Designing a minibinder for type III pantothenate kinase

How does a small protein hold a surface that is partly oily and partly polar? This site on type III pantothenate kinase, an enzyme of coenzyme A biosynthesis, sets an extended stretch of chain beside helices, mixing hydrophobic side chains with charges and backbone groups. A binder must cover the oily parts while replacing the hydrogen bonds that polar groups give up on leaving water.

Target sequence: MLITGKKSIVIGPGVKTGLNIKTNNPAELGADMVAGAVASIDKYPCPQIIFDLGTATTASVIDKNGCFIGCSILCGVKTALNALSSKTAQLPQIDITAPKNAICTNTIDCMRSGTVYGTAAMIDGLVKRFEKELGEKATVIITGGLGSVIAKHCETQAIVDKNLVIDGLRLIYDKNTQEKGK

Starting binder, 63 residues: MKKFTEEEAKEVLSRYFQRHYKDFSVQMALEPDDNSLFFIIKNNKTGEQHLLFLTHKELKELQ

The predicted pose of the binder on its target:
């Protein structure tokens, strides 16, 4: 398909991505989730749990056979903070840095604690739930711009890979442009 | 040659689509290397998502 005078690649069913998707409606998966899973399976052992801390927060589950079997989707960290500051006159914009203690006594640190420690706790909690459903330990990968900040505060031993989605897009692009010729 | 930030690139391509391909929206822009941009774009009429590759020069030509 030509867009802007350039050929584009549809990311979804019928495109050669190498990803086996076992959800009810595979076409509903975001292209960034597909790309992240493609790269993660290429790099790391399965089963896997992939957290993308981007515009939305997603937690994708890859089984021992390399199949994408499901996910959880939450509001993104910065999206939630922006909603707080824009909807609540007394809640300011903040930098996303961890306060010294989880129990905080001023507004800015309260927001920082909920953001950093709350997101880390969410990751640890979902990992436990997903590993119970998988019946085994999984490789945990964290990507997105806040991955390194949040990962420091997780009990889970996670791999931080900030290039996951872009590496997946490269893999998909190369597979579909080199094999088709130009 | 001007290089775009990812946010600038997303905005440039979004304005181009508003003029020429109104069913398309830009979901994400990523810089795989110093010269190039990947875009995830969506056809809002069909729900299909596309990968589009442009250089910074090619994106500038769409302004």

Every structure and outcome here is predicted, and none is measured. Each variant changes the best binder so far, called the parent, and is compared with it.

1. Binder Glu31, in a loop, grazes target Ile166, while Glu61, in the binder's second helix, has no stable contact. Is binding preserved, improved, or reduced following p.Glu31Arg/p.Glu61Arg? Result: Improved, by prediction, and this variant becomes the parent. The arginines touch no more than the glutamates do, so contacts do not explain the gain. The shift in overall charge may help, but neither change can be credited alone.

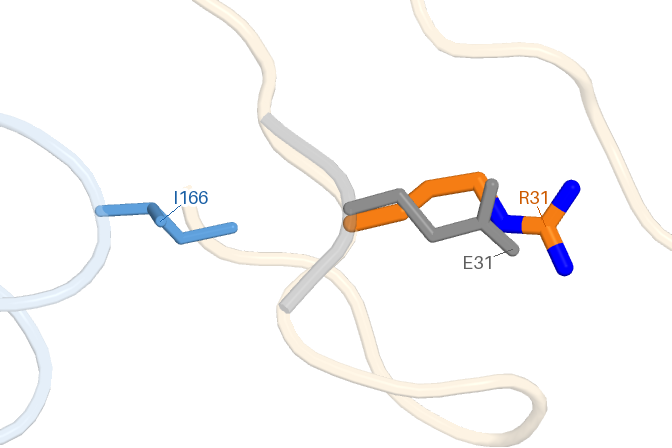
The change p.Glu31Arg beside target Ile166, with the old side chain gray, the new one orange and the target blue. The close-ups each come from a single predicted structure, whose polar contacts are dashed; the discussion ignores those that don't recur across predictions.

2. His50, on the binder's third strand, rests against target Ser8 and hydrogen-bonds to it. Does p.His50Tyr leave affinity intact? Result: No, predicted affinity drops, and the parent stays. Tyrosine spreads across target Met1, Ile3, Ser8, Ile9 and Val10, but the Ser8 hydrogen bond disappears, as does one from binder Gln49 to the target's Leu29 backbone. Wider packing apparently fails to replace histidine's polar fit.

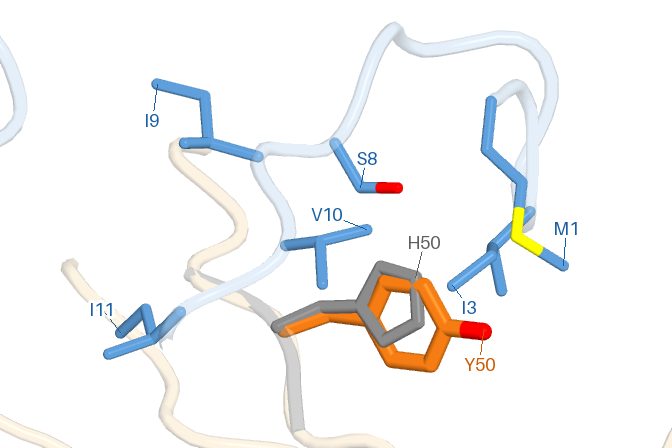
The change p.His50Tyr among target Met1, Ile3 and Ser8 through Ile11.

3. Binder Leu51 pairs its backbone with target Ile9 and nestles among Ile9, Ile11, Leu169 and Tyr173; binder Phe53 also meets that tyrosine. What does p.Leu51Asn/p.Phe53Tyr do to binding? Result: It greatly weakens predicted binding and is discarded. No reliable bound arrangement emerges. Burying a polar amide in a hydrophobic cluster is a plausible cause, although Tyr53 may contribute on the binder's side too.

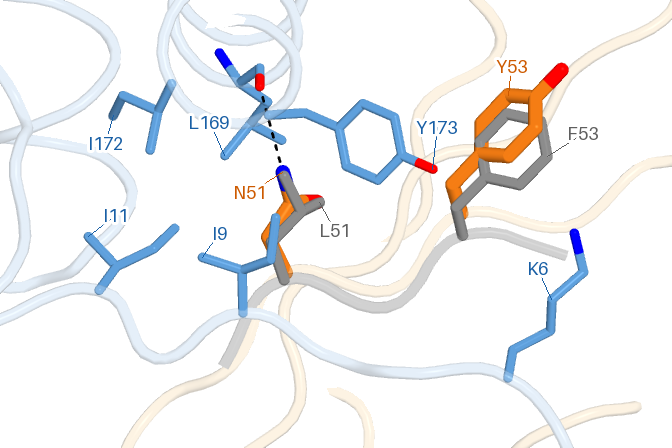
The changes p.Leu51Asn/p.Phe53Tyr near target Ile9, Ile11, Leu169 and Tyr173.

4. The parent's Leu51 occupies that same cluster from the third strand. Is binding preserved, improved, or reduced following p.Leu51His alone? Result: Sharply reduced in the prediction, so leucine stays. The binder again cannot be placed with confidence. This change isolates the position and suggests that a flat, polar ring suits its oily surroundings poorly.

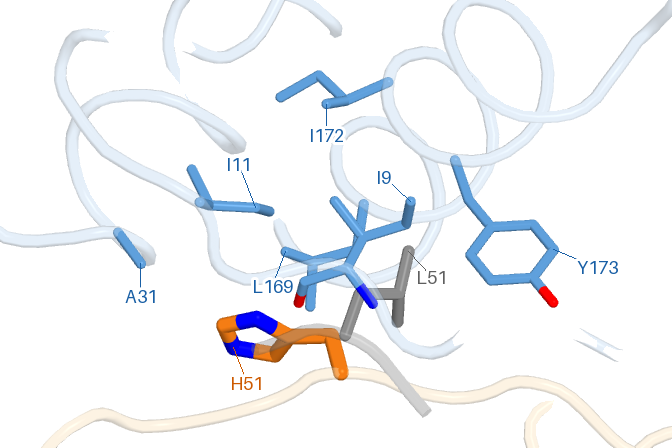
The change p.Leu51His with target Ile9, Ile11, Leu169 and Tyr173.

5. Binder Leu51 bridges the target's extended stretch and the helix bearing Leu169 and Tyr173. Does p.Leu51Val leave affinity intact? Result: No, computed affinity falls steeply, and the parent stands. Valine keeps the backbone bond and touches target Ile11 and Leu169, but no longer packs against Ile9 or Tyr173. Binder Phe24 and Met28 lose their contacts, while new ones form at target Asn163 and Ile166. Hydrophobicity seems insufficient without leucine's reach and shape.

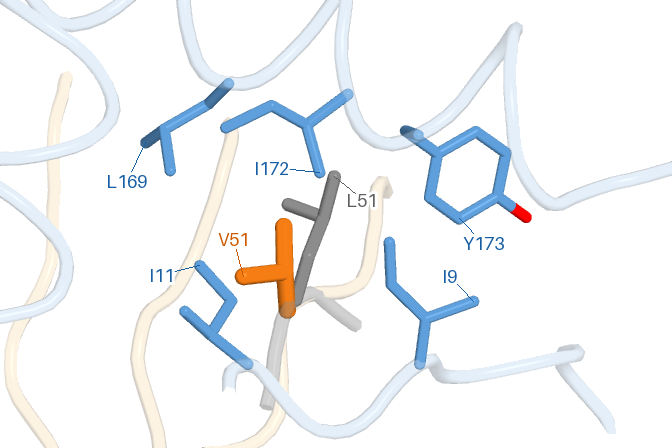
The change p.Leu51Val amid target Ile9, Ile11, Leu169 and Tyr173.

6. Binder Phe53 leans on target Tyr173, and binder Glu58, in the second helix, forms a salt bridge with target Lys6. What does p.Phe53Pro/p.Glu58Asp do to binding? Result: Nothing notable; modelled binding holds steady, and the parent is retained. Proline still meets the tyrosine, aspartate keeps the bridge, and binder Leu52 and Pro32 gain packing. Both roles can apparently be filled by smaller residues.

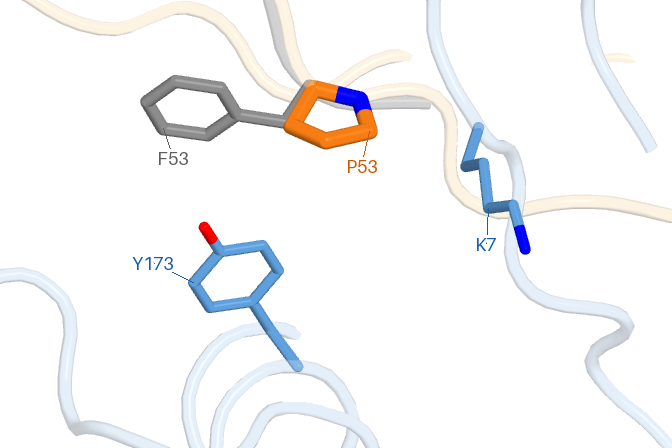
The change p.Phe53Pro beside target Lys7 and Tyr173.

7. On the binder's helices, Phe17 contacts target Ile3 and Leu62 contacts target Thr4. Is binding preserved, improved, or reduced following p.Phe17Leu/p.Leu62Phe? Result: Preserved, as predicted here, and neither change is kept. Leucine only brushes Ile3, phenylalanine maintains the Thr4 contact, and some interactions elsewhere lapse. This edge of the interface seems to tolerate an exchange of hydrophobic residues.

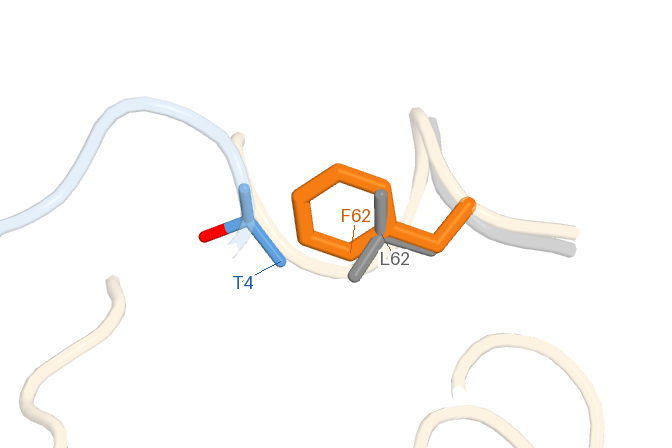
The change p.Leu62Phe next to target Thr4.

8. Phe38, on the binder's second strand, lies against target Leu169, Arg170 and Tyr173, while binder Glu58 pairs with target Lys6. Does p.Phe38Lys/p.Glu58His leave affinity intact? Result: No, expected affinity drops greatly, and the variant is set aside. Its placement is uncertain. Putting lysine near an arginine in place of an aromatic ring could be costly, as could removing the salt bridge's acid; the effects cannot be separated.

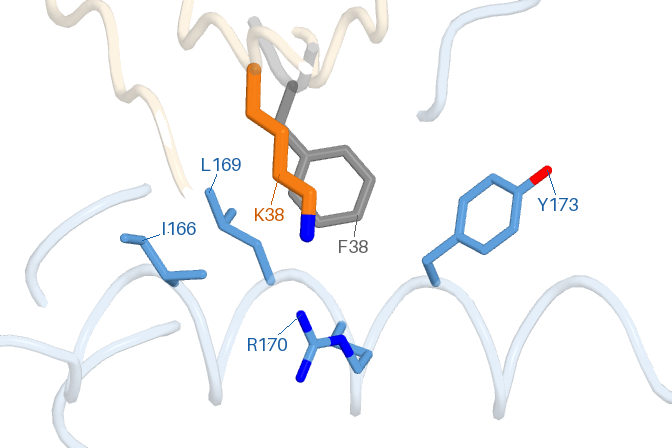
The change p.Phe38Lys with target Ile166, Leu169, Arg170 and Tyr173.

9. Binder Phe17 touches target Ile3, and the binder's loop residue Asp33 skims target Arg170. What does p.Phe17Met/p.Asp33Ser do to binding? Result: It weakens predicted binding severely, so the parent remains. Methionine still meets Ile3, and serine has no steady partner. Binder Asp34 gains a salt bridge to target Arg170, and binder Tyr21 engages target Ile3 and Thr4. These contacts leave the loss unexplained.

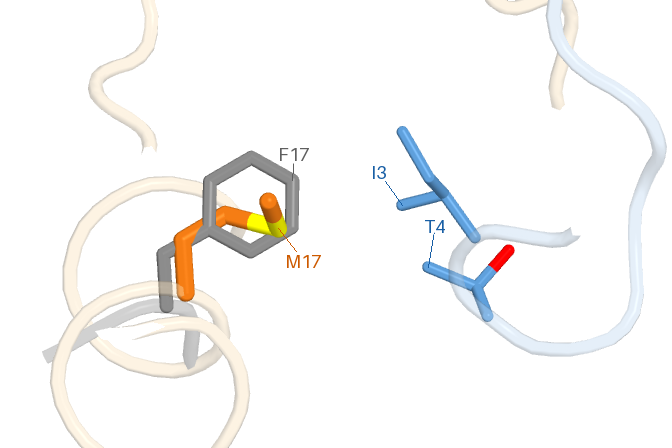
The change p.Phe17Met near target Ile3 and Thr4.

10. Ile40, on the binder's second strand, fits against target Ala31, Asp32 and Leu169, while binder Phe17 covers target Ile3. Is binding preserved, improved, or reduced following p.Phe17Gln/p.Ile40Tyr? Result: Greatly reduced in the model, and both changes are dropped. No dependable complex is found. Tyrosine may crowd the space that isoleucine fills, or glutamine may spoil hydrophobic packing.

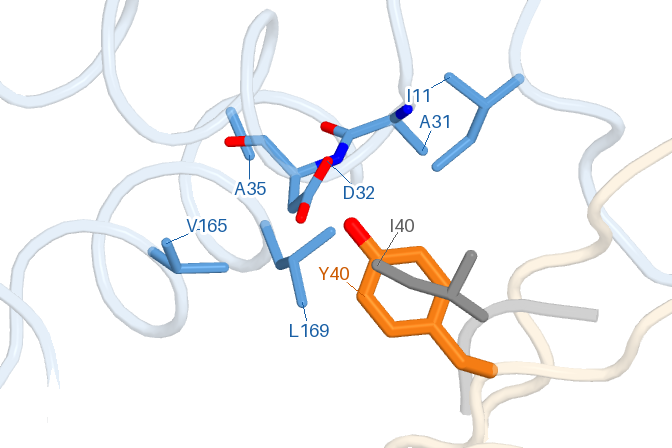
The change p.Ile40Tyr among target Ala31, Asp32, Val165 and Leu169.

11. Leu13, in the binder's first helix, makes only glancing contact with target Thr4. Does p.Leu13Arg leave affinity intact? Result: No, predicted affinity plunges, and leucine is retained. The model finds no trustworthy way to seat the binder. So faint a contact hardly explains this; perhaps the charge disrupts the binder's own core.

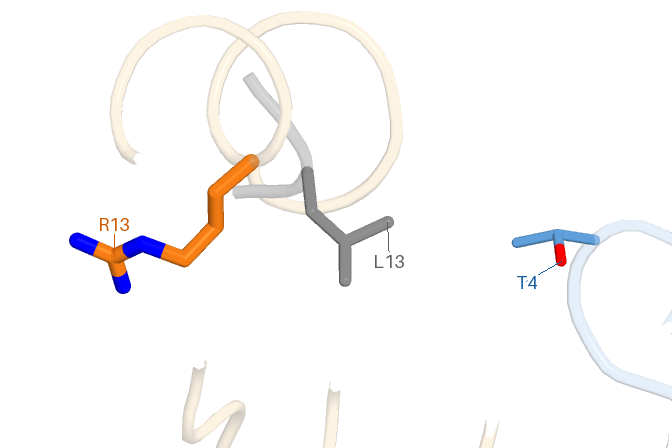
The change p.Leu13Arg, laid onto the parent's pose, near target Thr4.

12. Leu52, on the binder's third strand, lightly touches target Ile3, Thr4, Lys6, Lys7 and Ser8. What does p.Leu52Glu do to binding? Result: It greatly weakens computed binding and is not adopted. Glutamate settles against target Ile3 and Ser8 without bridging to either lysine. Binder Tyr16 loses target Thr4, and binder Phe24 trades target Met1 and Ile3 for Leu2. A partly buried charge may be rearranging this region.

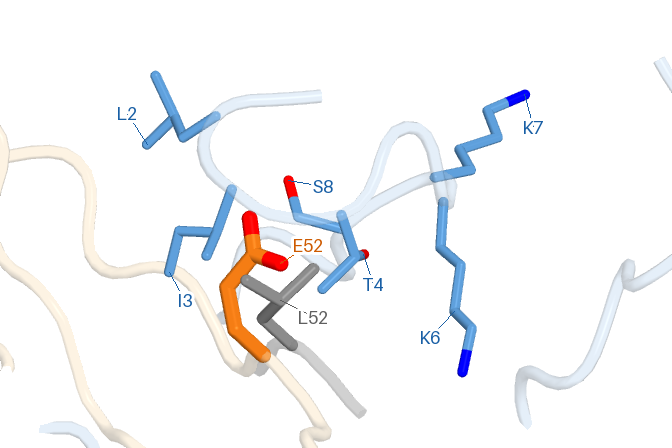
The change p.Leu52Glu alongside target Ile3, Thr4, Lys6, Lys7 and Ser8.

13. Phe24, on the binder's first strand, rests on target Met1 and Ile3. Is binding preserved, improved, or reduced following p.Phe24Trp? Result: Improved in the prediction, making this the new parent. Tryptophan keeps only the Met1 contact, but binder Tyr21 now joins it there, and binder His50 reaches target Ile9. The larger ring may help enclose the flexible methionine.

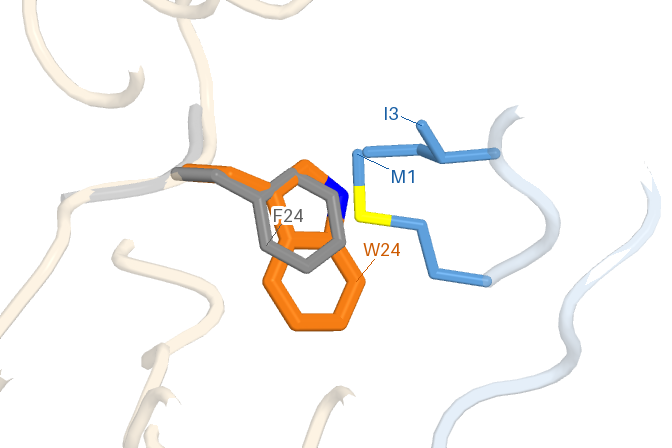
The change p.Phe24Trp with target Met1 and Ile3.

14. Binder Phe38 contacts target Leu169, Arg170 and Tyr173. Binder Gln49 pairs its backbone with target Ile11 and hydrogen-bonds to the backbones of target Leu29 and Ala31. Does p.Phe38Trp/p.Gln49Asn leave affinity intact? Result: No, modelled affinity is far lower, and the parent stays. Tryptophan misses Tyr173, while asparagine keeps the backbone pairing but loses the other hydrogen bonds. An oversized ring, a shortened amide or both could be responsible.

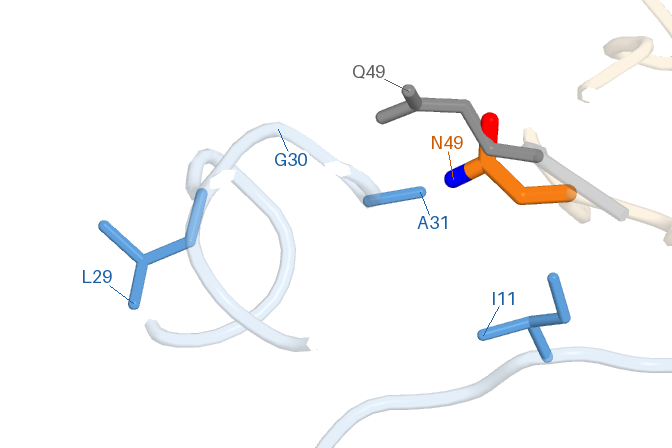
The change p.Gln49Asn near target Ile11, Leu29, Gly30 and Ala31.

15. Glu48, on the binder's third strand, lies against target Val10, and binder Glu58 bridges to target Lys6. What does p.Glu48Arg/p.Glu58Asp do to binding? Result: Nothing notable; predicted binding holds steady, and the parent is kept. Arginine only grazes Val10, while aspartate retains the bridge and adds a hydrogen bond to target Thr4. That gain may offset contacts lost by binder Gln49 and Leu51.

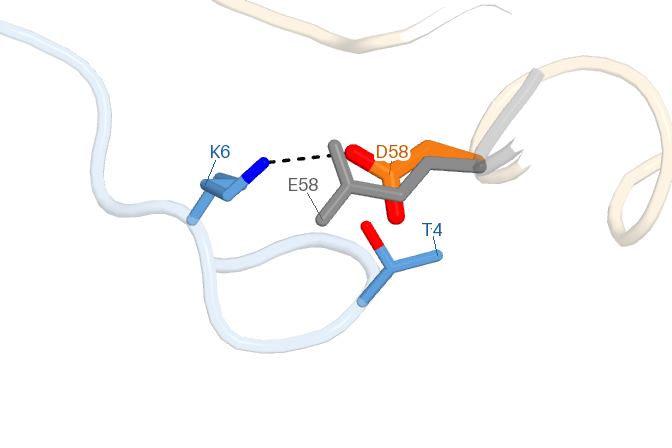
The change p.Glu58Asp beside target Thr4 and Lys6.

The best design overall is variant 13, which carries p.Phe24Trp/p.Glu31Arg/p.Glu61Arg and is predicted to be far better than the starting binder.

Final sequence: MKKFTEEEAKEVLSRYFQRHYKDWSVQMALRPDDNSLFFIIKNNKTGEQHLLFLTHKELKRLQ

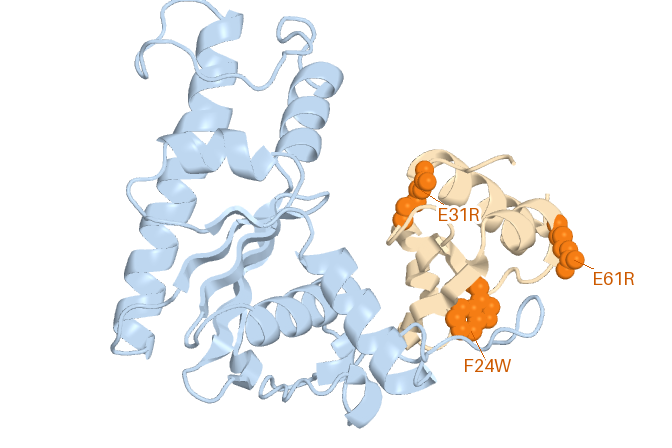
The final complex, with the target pale blue, the binder pale orange and side chains that differ from the start as orange spheres.

The predictions favor a binder strand whose positions 49 and 51 pair with the backbone of target Ile11 and Ile9. Along it, they favor Leu51 in the hydrophobic cluster, His50 bonding to target Ser8, and probably glutamine's reach at 49. Binder Phe38 and Ile40 cover the target's helices and seem worth keeping, although each is tested only alongside another change. Tryptophan at binder position 24 suits target Met1, and the binder's arginines at 31 and 61 are favored as a pair.

Binder positions 48, 53 and 62 appear more forgiving, and either acid at 58 reaches target Lys6. The predictions argue against shorter or polar residues at binder position 51, tyrosine at 50, and the charges tried at Leu13 and Leu52, however little those leucines touch the target.